# Mutations in a nanobody designed against a TY-Chap domain

A loop tyrosine stood out in this site on the TY-Chap N-terminal domain-containing protein from Micrococcales: it hydrogen-bonded to both CDR1 and CDR2 of the starting nanobody. The site also took in a largely hydrophobic strand surface. All structures and effects on binding described here came from computation, and none was measured.

Target sequence: MTDPWGATRVELERRLRSLLTGQALVLSEPDSEASASPRGFFARRGRRPVPVRYVQFLRLEDALVVECVSDAYWPSMATEQKAELVAAGWHEPNTLREYPTENLVRSFDLEAAPDAAVAAVRALITLGCDPGSRWTWAEIVD

Starting nanobody: QVQLQESGGGLVQPGGSLRLSCAASGTNLGLHHTGWYRQAPGKERELVASINFFGGTKYAESVEGRFTISRDNVKNTLYLQMNSLKPEDTAMYYCRDSLSSSWGQGTQVTVSS

Co-folded model of the target and the binder:
């Protein structure tokens, strides 16, 4: 049987190994309401686009930092989801020393790209994400 | 070498407004978590407002509805519009992103009659 997240995990590992210091990788799902037009029916009711679920990686000089979106930016996050992430080793916002973020965060040695990819995939599963979504891959280089 | 330079602070009366600026070089500002923080004498530094890669924002409860964070990609500059200022907003204000290795000198905001 094929692991439904296997292709995503392998692609994460490949991209993480190619990051240079200061570069970032963002893996995000499409916001199903992002296509709602400001001129459309829902825009007249004061609706705002629903924030997306995502993981983000930043290559520092000696570490690979992984972020998982939190209830700061995805207010639909359930209390149980946040608790599960914390139990799995994610630090709550601003508790990983001097790394400023409003997301949940973990840090890995540079050699541990596979572990970072596994942690990110497990976080997406905890958030209820679908491996078949049209995931967006953004590399930020300068 | 990421460099962030805060400006726009000053002395204002209660109810007044200020707009802080954070000019960036060595990075594209706002491609990471970027935010404004403040520290009053004898207090811990606290988040005021942050903005993520997608433009989503988070505000401290004490400033929500009064302050607005924004960024200008053309000028590579982060802004904090502060309205309805109160004496308790008096602090040194700092901008920070994830690539910065340290805090800058900040810009002082003083709200006093």
């Amino acid at each position: 049987m094929t692991d439904p997240w296997g292709a995503t995990r392998v692609e994460l590992e490949r991209r993480l190994r190619s990051l240079l210091t200061g570069q970032a990788l963002v893996l995000s799902e499409p916001d199903s309401e992002a296509s709602a037009s400001p001129r459309g029916f829902f825009a007249r009711r004061g609706r705002r686009p629903v924030p997306v679920r995502y993981v983000q990686f930043l290559r520092l000089e000696d570490a690979l930092v992984v972020e998982c979106v939190s209830d700061a930016y995805w207010p639909s996050m359930a209390t149980e989801q946040k608790a599960e992430l914390v139990a799995a080793g994610w630090h709550e916002p601003n508790t990983l020393r001097e790394y400023p973020t409003e997301n949940l965060v973990r840090s890995f040695d540079l050699e541990a790209a596979p572990d970072a990819a596994v942690a990110a995939v497990r976080a997406l599963i905890t958030l209820g994400c679908d491996p078949g979504s049209r995931w967006t891959w953004a590399e930020i280089v300068d | 070498q990421v460099q962030l330079q805060e400006s726009g602070g000053g002395l204002v009366q209660p109810g007044g407004s200020l707009r802080l600026s954070c000019a960036a070089s060595g990075t594209n500002l706002g491609l990471h978590h970027t935010g404004w923080y403040r520290q009053a004498p004898g207090k811990e530094r606290e988040l005021v407002a942050s903005i993520n890669f997608f433009g989503g924002t988070k505000y401290a409860e004490s400033v929500e509805g009064r302050f607005t964070i924004s960024r200008d990609n053309v000028k590579n500059t982060l802004y904090l519009q502060m309205n309805s200022l109160k004496p308790e907003d008096t602090a040194m204000y700092y901008c920070r992103d994830s690539l910065s290795s340290s805090w800058g000198q900040g810009t002082q905001v003083t709200v006093s009659s």

Residues are numbered sequentially along each chain, without an antibody scheme, making that target tyrosine Tyr73. Every mutant was built from the running best nanobody and compared with it.

## Glycine 56 to serine

Gly56 in CDR2 only grazed target Tyr73. Serine left predicted affinity essentially unchanged and was not kept. It brushed target Pro49 and Tyr73, probably too small to pack against either.

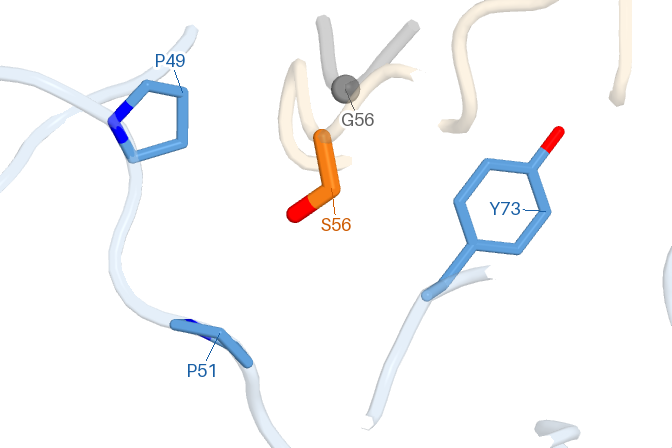
Glycine 56 to serine near target Pro49, Pro51 and Tyr73, with the old residue gray, the new orange and the target's residues blue. The close-ups each come from a single predicted structure, whose polar contacts are dashed; the text goes by what most predictions agree on, which may be fewer bonds.

## Threonine 57 to valine

Thr57 in CDR2 made marginal contact with target Ala72 and Tyr73. The modelled interface was about as good with valine, and the starting design remained the running best. The same faint contacts persisted, suggesting that the hydroxyl mattered little at this stage.

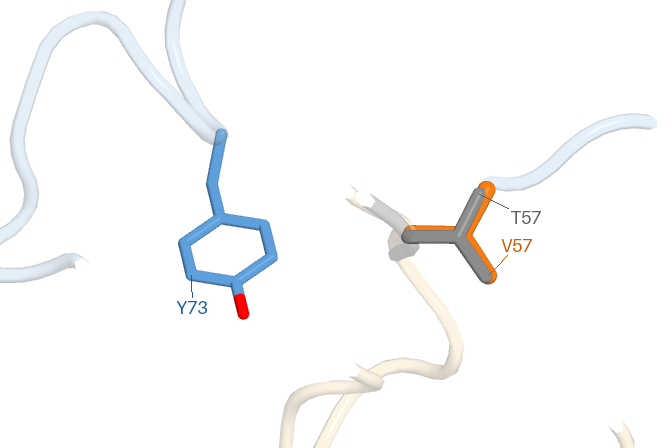
Threonine 57 to valine beside target Tyr73.

## Glycine 56 to isoleucine

Gly56, at the fringe of target Tyr73, next received a branched hydrophobic side chain. Predicted affinity increased, and this mutant became the running best. Ile56 lay against target Pro49, Val50, Pro51 and Tyr73, apparently burying a nonpolar patch that glycine and serine had left open.

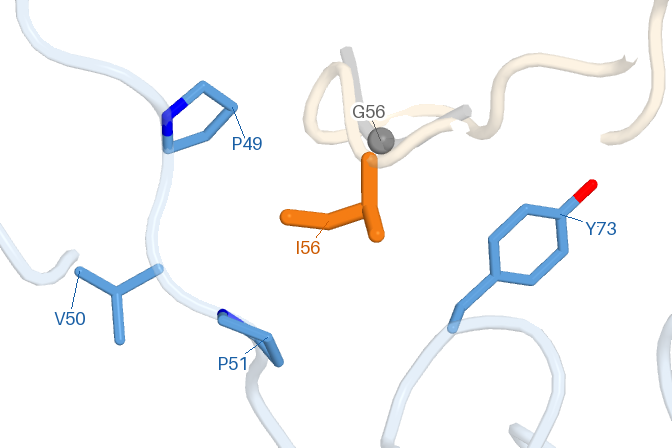
Glycine 56 to isoleucine with target Pro49, Val50, Pro51 and Tyr73.

## Phenylalanine 53 to serine

Phe53 in CDR2 covered Val26 and Ile140 on the target's strands. Serine was predicted to destabilize the complex severely and was discarded. The mutant could not be placed reliably on the target, but a small polar group was presumably unable to replace the ring's hydrophobic packing.

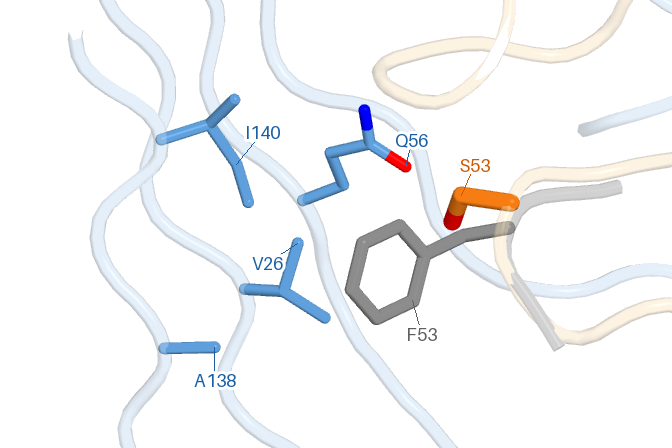
Phenylalanine 53 to serine, superimposed on the earlier pose, with target Val26, Gln56, Ala138 and Ile140.

## Glycine 55 to leucine and isoleucine 56 to leucine

In CDR2, Gly55 skimmed target Pro49, while Ile56 contacted target Pro49 through Pro51 and Tyr73. With two leucines the modelled interface deteriorated, so neither was retained. Leu55 added no firm contact, and Leu56 lost target Val50. Either a poorer fit at 56 or lost glycine flexibility could have been responsible.

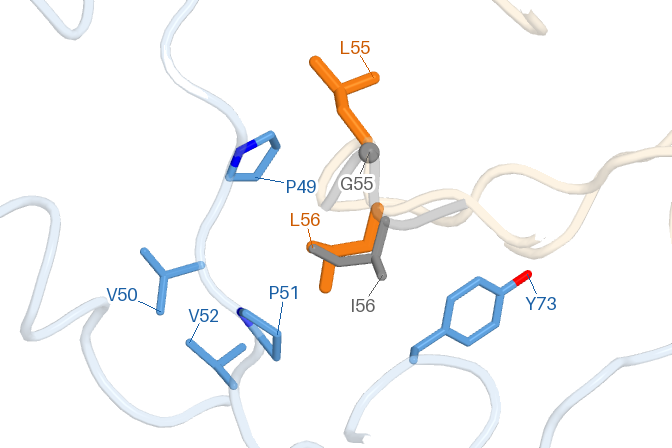
Glycine 55 and isoleucine 56 to leucine, with target Pro49, Val50, Pro51, Val52 and Tyr73.

## Leucine 99 to aspartate

Leu99 in CDR3 rested on target Leu58. Predicted affinity decreased sharply with aspartate, and leucine stayed. No dependable binding geometry emerged; the cost of burying a charge against a hydrophobic residue was a likely cause.

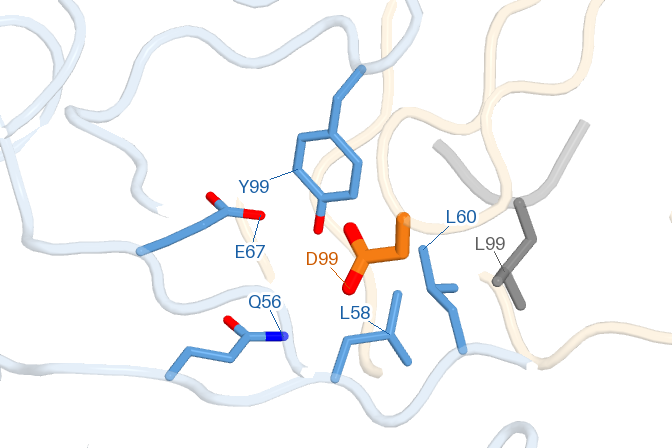
Leucine 99 to aspartate, overlaid on the earlier pose, with target Gln56, Leu58, Leu60, Glu67 and Tyr99.

## Histidine 32 to asparagine, histidine 33 to tyrosine and serine 50 to valine

In CDR1, His32 scarcely reached target Gln56, and His33 contacted target Thr101 and Glu102. His33 and CDR2's Ser50 both hydrogen-bonded to target Tyr73. The modelled interface deteriorated greatly, and the mutant was dropped.

Asn32 grazed target Leu58. Tyr33 hydrogen-bonded to target Tyr54 and Asn103, and binder Val50 met target Tyr73 and Glu102, while framework Leu47 lost its contact with Glu102. Both hydrogen bonds to Tyr73 disappeared, which may have outweighed the gains.

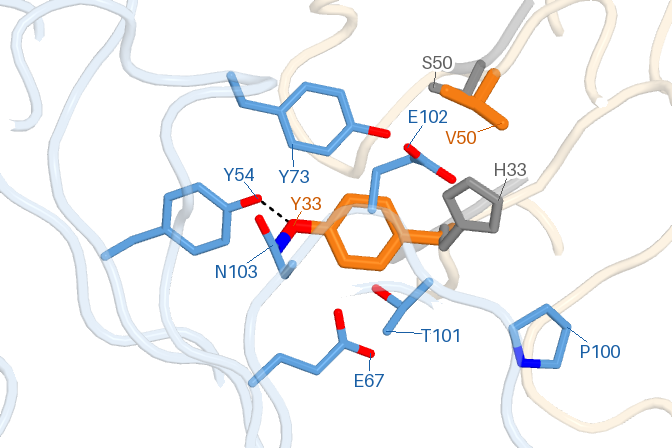
Histidine 33 to tyrosine and serine 50 to valine, with target Tyr54, Glu67, Tyr73 and Pro100 through Asn103.

## Phenylalanine 54 to valine, isoleucine 56 to threonine and arginine 96 to tyrosine

Phe54 in CDR2 sat against target Val26, Ser28, Val52 and Tyr54. Ile56 occupied its proline-rich patch, and Arg96 in CDR3 contacted target Pro100. Together the mutations were predicted to destabilize the complex strongly, and none was kept. The new contacts were uncertain. Shrinking two hydrophobic side chains plausibly cost packing, though the arginine's loss may also have mattered.

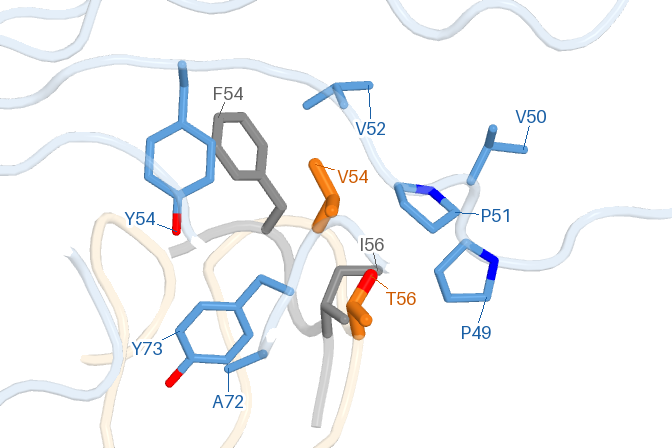
Phenylalanine 54 to valine and isoleucine 56 to threonine, with target Pro49 through Val52, Tyr54, Ala72 and Tyr73.

## Phenylalanine 54 to leucine and isoleucine 56 to glutamine

Phe54 and Ile56 together spanned the target from Val26 to the Pro49 loop and Tyr73. Replacing them decreased predicted affinity, leaving the running best unchanged. Leu54 retained only target Tyr54. Gln56 kept target Pro49 and Tyr73 and hydrogen-bonded to the target's Val50 backbone, while Phe53 exchanged target Ile140 for Tyr54. The added bond apparently did not repay the lost packing.

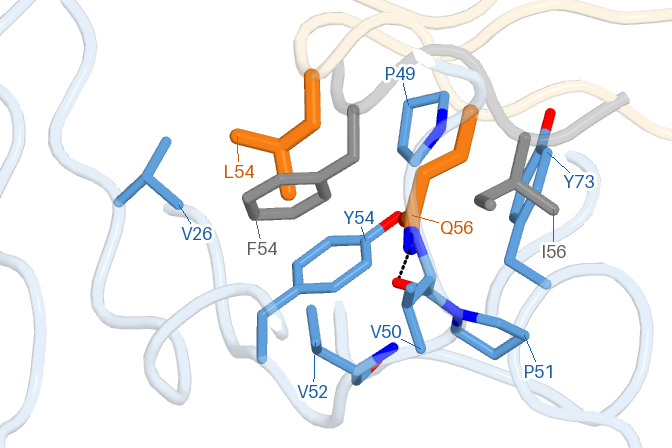
Phenylalanine 54 to leucine and isoleucine 56 to glutamine, with target Val26, Pro49 through Val52, Tyr54 and Tyr73.

## Serine 50 to isoleucine and phenylalanine 54 to leucine

Ser50 hydrogen-bonded to target Tyr73, and Phe54 covered the patch around target Val52. A large decrease in predicted affinity ruled this mutant out. Its placement was unreliable, but since leucine 54 had accompanied a smaller loss before, bulk in place of the Ser50 hydroxyl probably contributed.

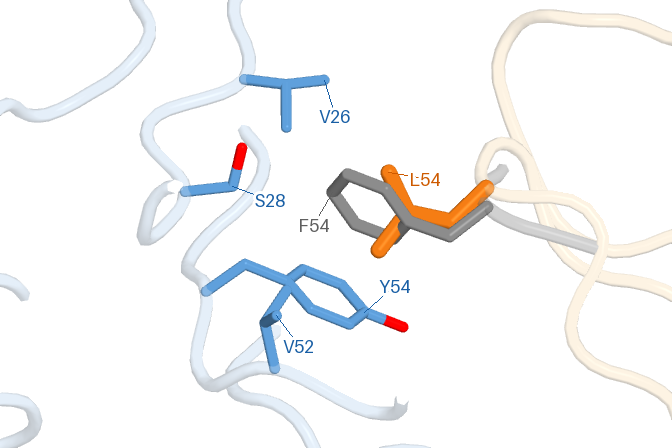
Phenylalanine 54 to leucine with target Val26, Ser28, Val52 and Tyr54.

## Leucine 31 to lysine, phenylalanine 54 to histidine and leucine 99 to valine

Leu31 in CDR1 contacted target Ile140, Phe54 lay on the Val52 patch, and Leu99 met target Leu58. The combination was predicted to stabilize the complex, and all three mutations were carried forward.

Lys31 and Val99 kept their predecessors' partners. His54 lost target Val26 but stayed against Ser28, Val52 and Tyr54, adding a hydrogen bond to Ser28. A flat ring with a polar edge may have suited this mixed surface, although its contribution was not isolated.

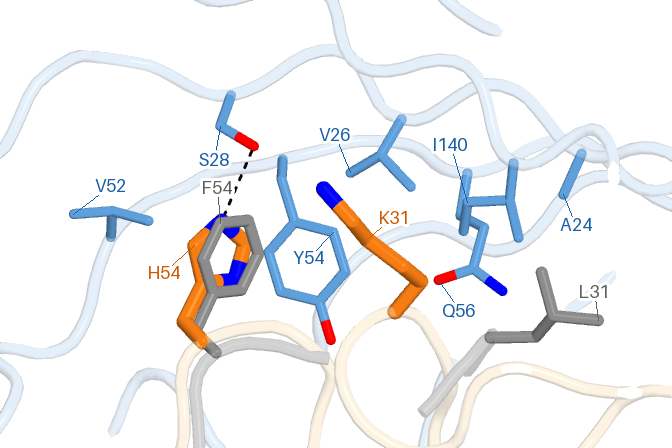
Phenylalanine 54 to histidine and leucine 31 to lysine, with target Ala24, Val26, Ser28, Val52, Tyr54, Gln56 and Ile140.

## Serine 50 to phenylalanine and asparagine 52 to threonine

Ser50 hydrogen-bonded to target Tyr73; Asn52 in CDR2 leaned on that ring and hydrogen-bonded to target Tyr54. The modelled interface deteriorated drastically, so both original residues stayed. No trustworthy pose was obtained, leaving crowding and lost hydrogen bonds as possible explanations.

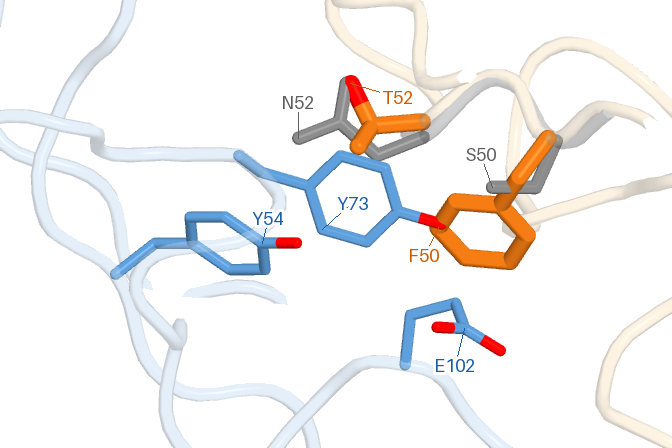
Serine 50 to phenylalanine and asparagine 52 to threonine, placed on the earlier pose, with target Tyr54, Tyr73 and Glu102.

## Histidine 32 to threonine and valine 99 to tyrosine

His32 had no consistent partner, while Val99 touched target Leu58. The modelled interface improved, giving a new running best. Thr32 now contacted target Leu58, and binder Tyr99 extended across target Gly22, Leu58 and Leu60. Fuller coverage of these leucines likely helped, through either mutation or both.

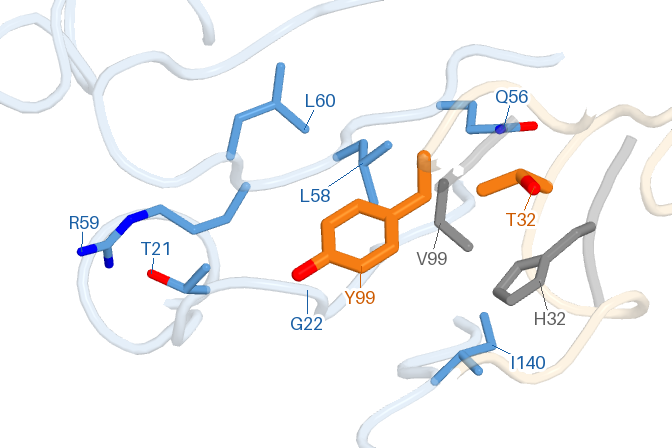
Histidine 32 to threonine and valine 99 to tyrosine, with target Thr21, Gly22, Gln56, Leu58 through Leu60 and Ile140.

## Phenylalanine 53 to serine in the updated design

Phe53 by now contacted target Ala138 as well as Val26 and Ile140. Predicted affinity again decreased steeply, and phenylalanine was retained. Ser53 only brushed target Val26, Tyr54 and Gln56, supporting the idea that the ring served as a hydrophobic anchor.

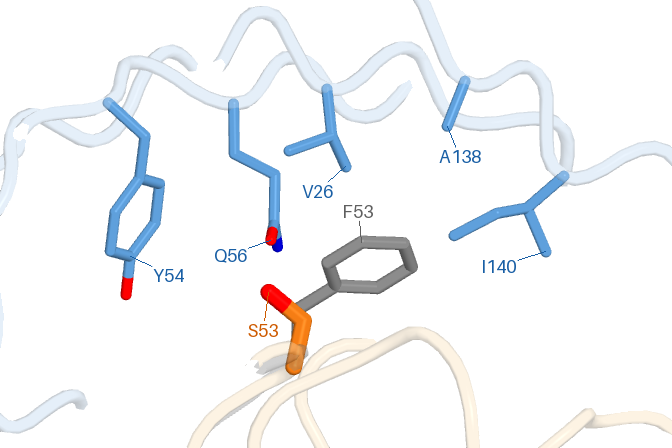
Phenylalanine 53 to serine with target Val26, Tyr54, Gln56, Ala138 and Ile140.

## Phenylalanine 53 to tryptophan, serine 98 to alanine and tyrosine 99 to phenylalanine

Phe53 covered target Val26, Ala138 and Ile140. In CDR3, Ser98 contacted target Tyr99 and hydrogen-bonded to the target's Pro100 backbone, while binder Tyr99 lay over target Gly22, Leu58 and Leu60. These mutations were predicted to destabilize the complex and were not adopted.

Trp53 settled on target Val26, Ser28 and Tyr54, Ala98 traded its contacts for target Leu58, and Phe99 added target Gln23 and Ala24. In CDR1, Lys31 lost a hydrogen bond to the target's Gly22 backbone, Thr32 left target Leu58, and His33 switched its hydrogen bond from target Tyr73 to Glu67. This broad rearrangement may explain the loss, which could not be assigned to one mutation.

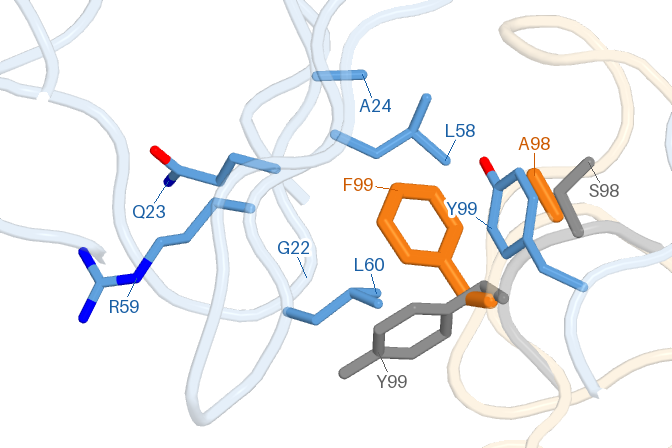
Tyrosine 99 to phenylalanine and serine 98 to alanine, with target Gly22 through Ala24, Leu58 through Leu60 and Tyr99.

## The resulting design and the target's preferences

The best design overall carried Lys31, Thr32, His54, Ile56 and Tyr99. Its interface was modelled with confidence, and its predicted affinity was far above that of the start.

Final nanobody: QVQLQESGGGLVQPGGSLRLSCAASGTNLGKTHTGWYRQAPGKERELVASINFHGITKYAESVEGRFTISRDNVKNTLYLQMNSLKPEDTAMYYCRDSYSSSWGQGTQVTVSS

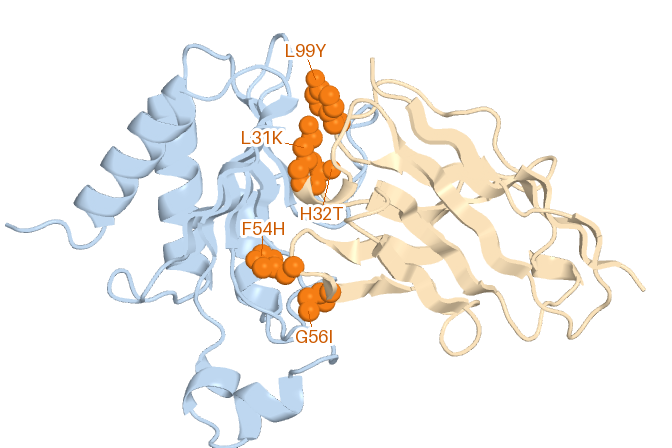
The final complex, with the target pale blue, the binder pale orange and side chains that differ from the start as orange spheres.

The predictions favored hydrophobic packing around a polar core. The clearest evidence, from single mutations, supported phenylalanine at binder position 53 over target Val26 and Ile140, isoleucine at 56 against the proline-rich loop, and a side chain at 99 able to pack on target Leu58. Combined mutations supported tyrosine at 99 with threonine at 32, and histidine at 54 with lysine at 31. Binder His33, Ser50 and Asn52 were best left as hydrogen-bond partners for target Tyr73 and Tyr54, though none was changed alone.

The predictions disfavored a small polar residue at 53 and a negative charge at 99. Less directly, they argued against hydrophobic bulk at 50, aliphatic replacements for the ring at 54, and new contacts gained at the expense of established ones.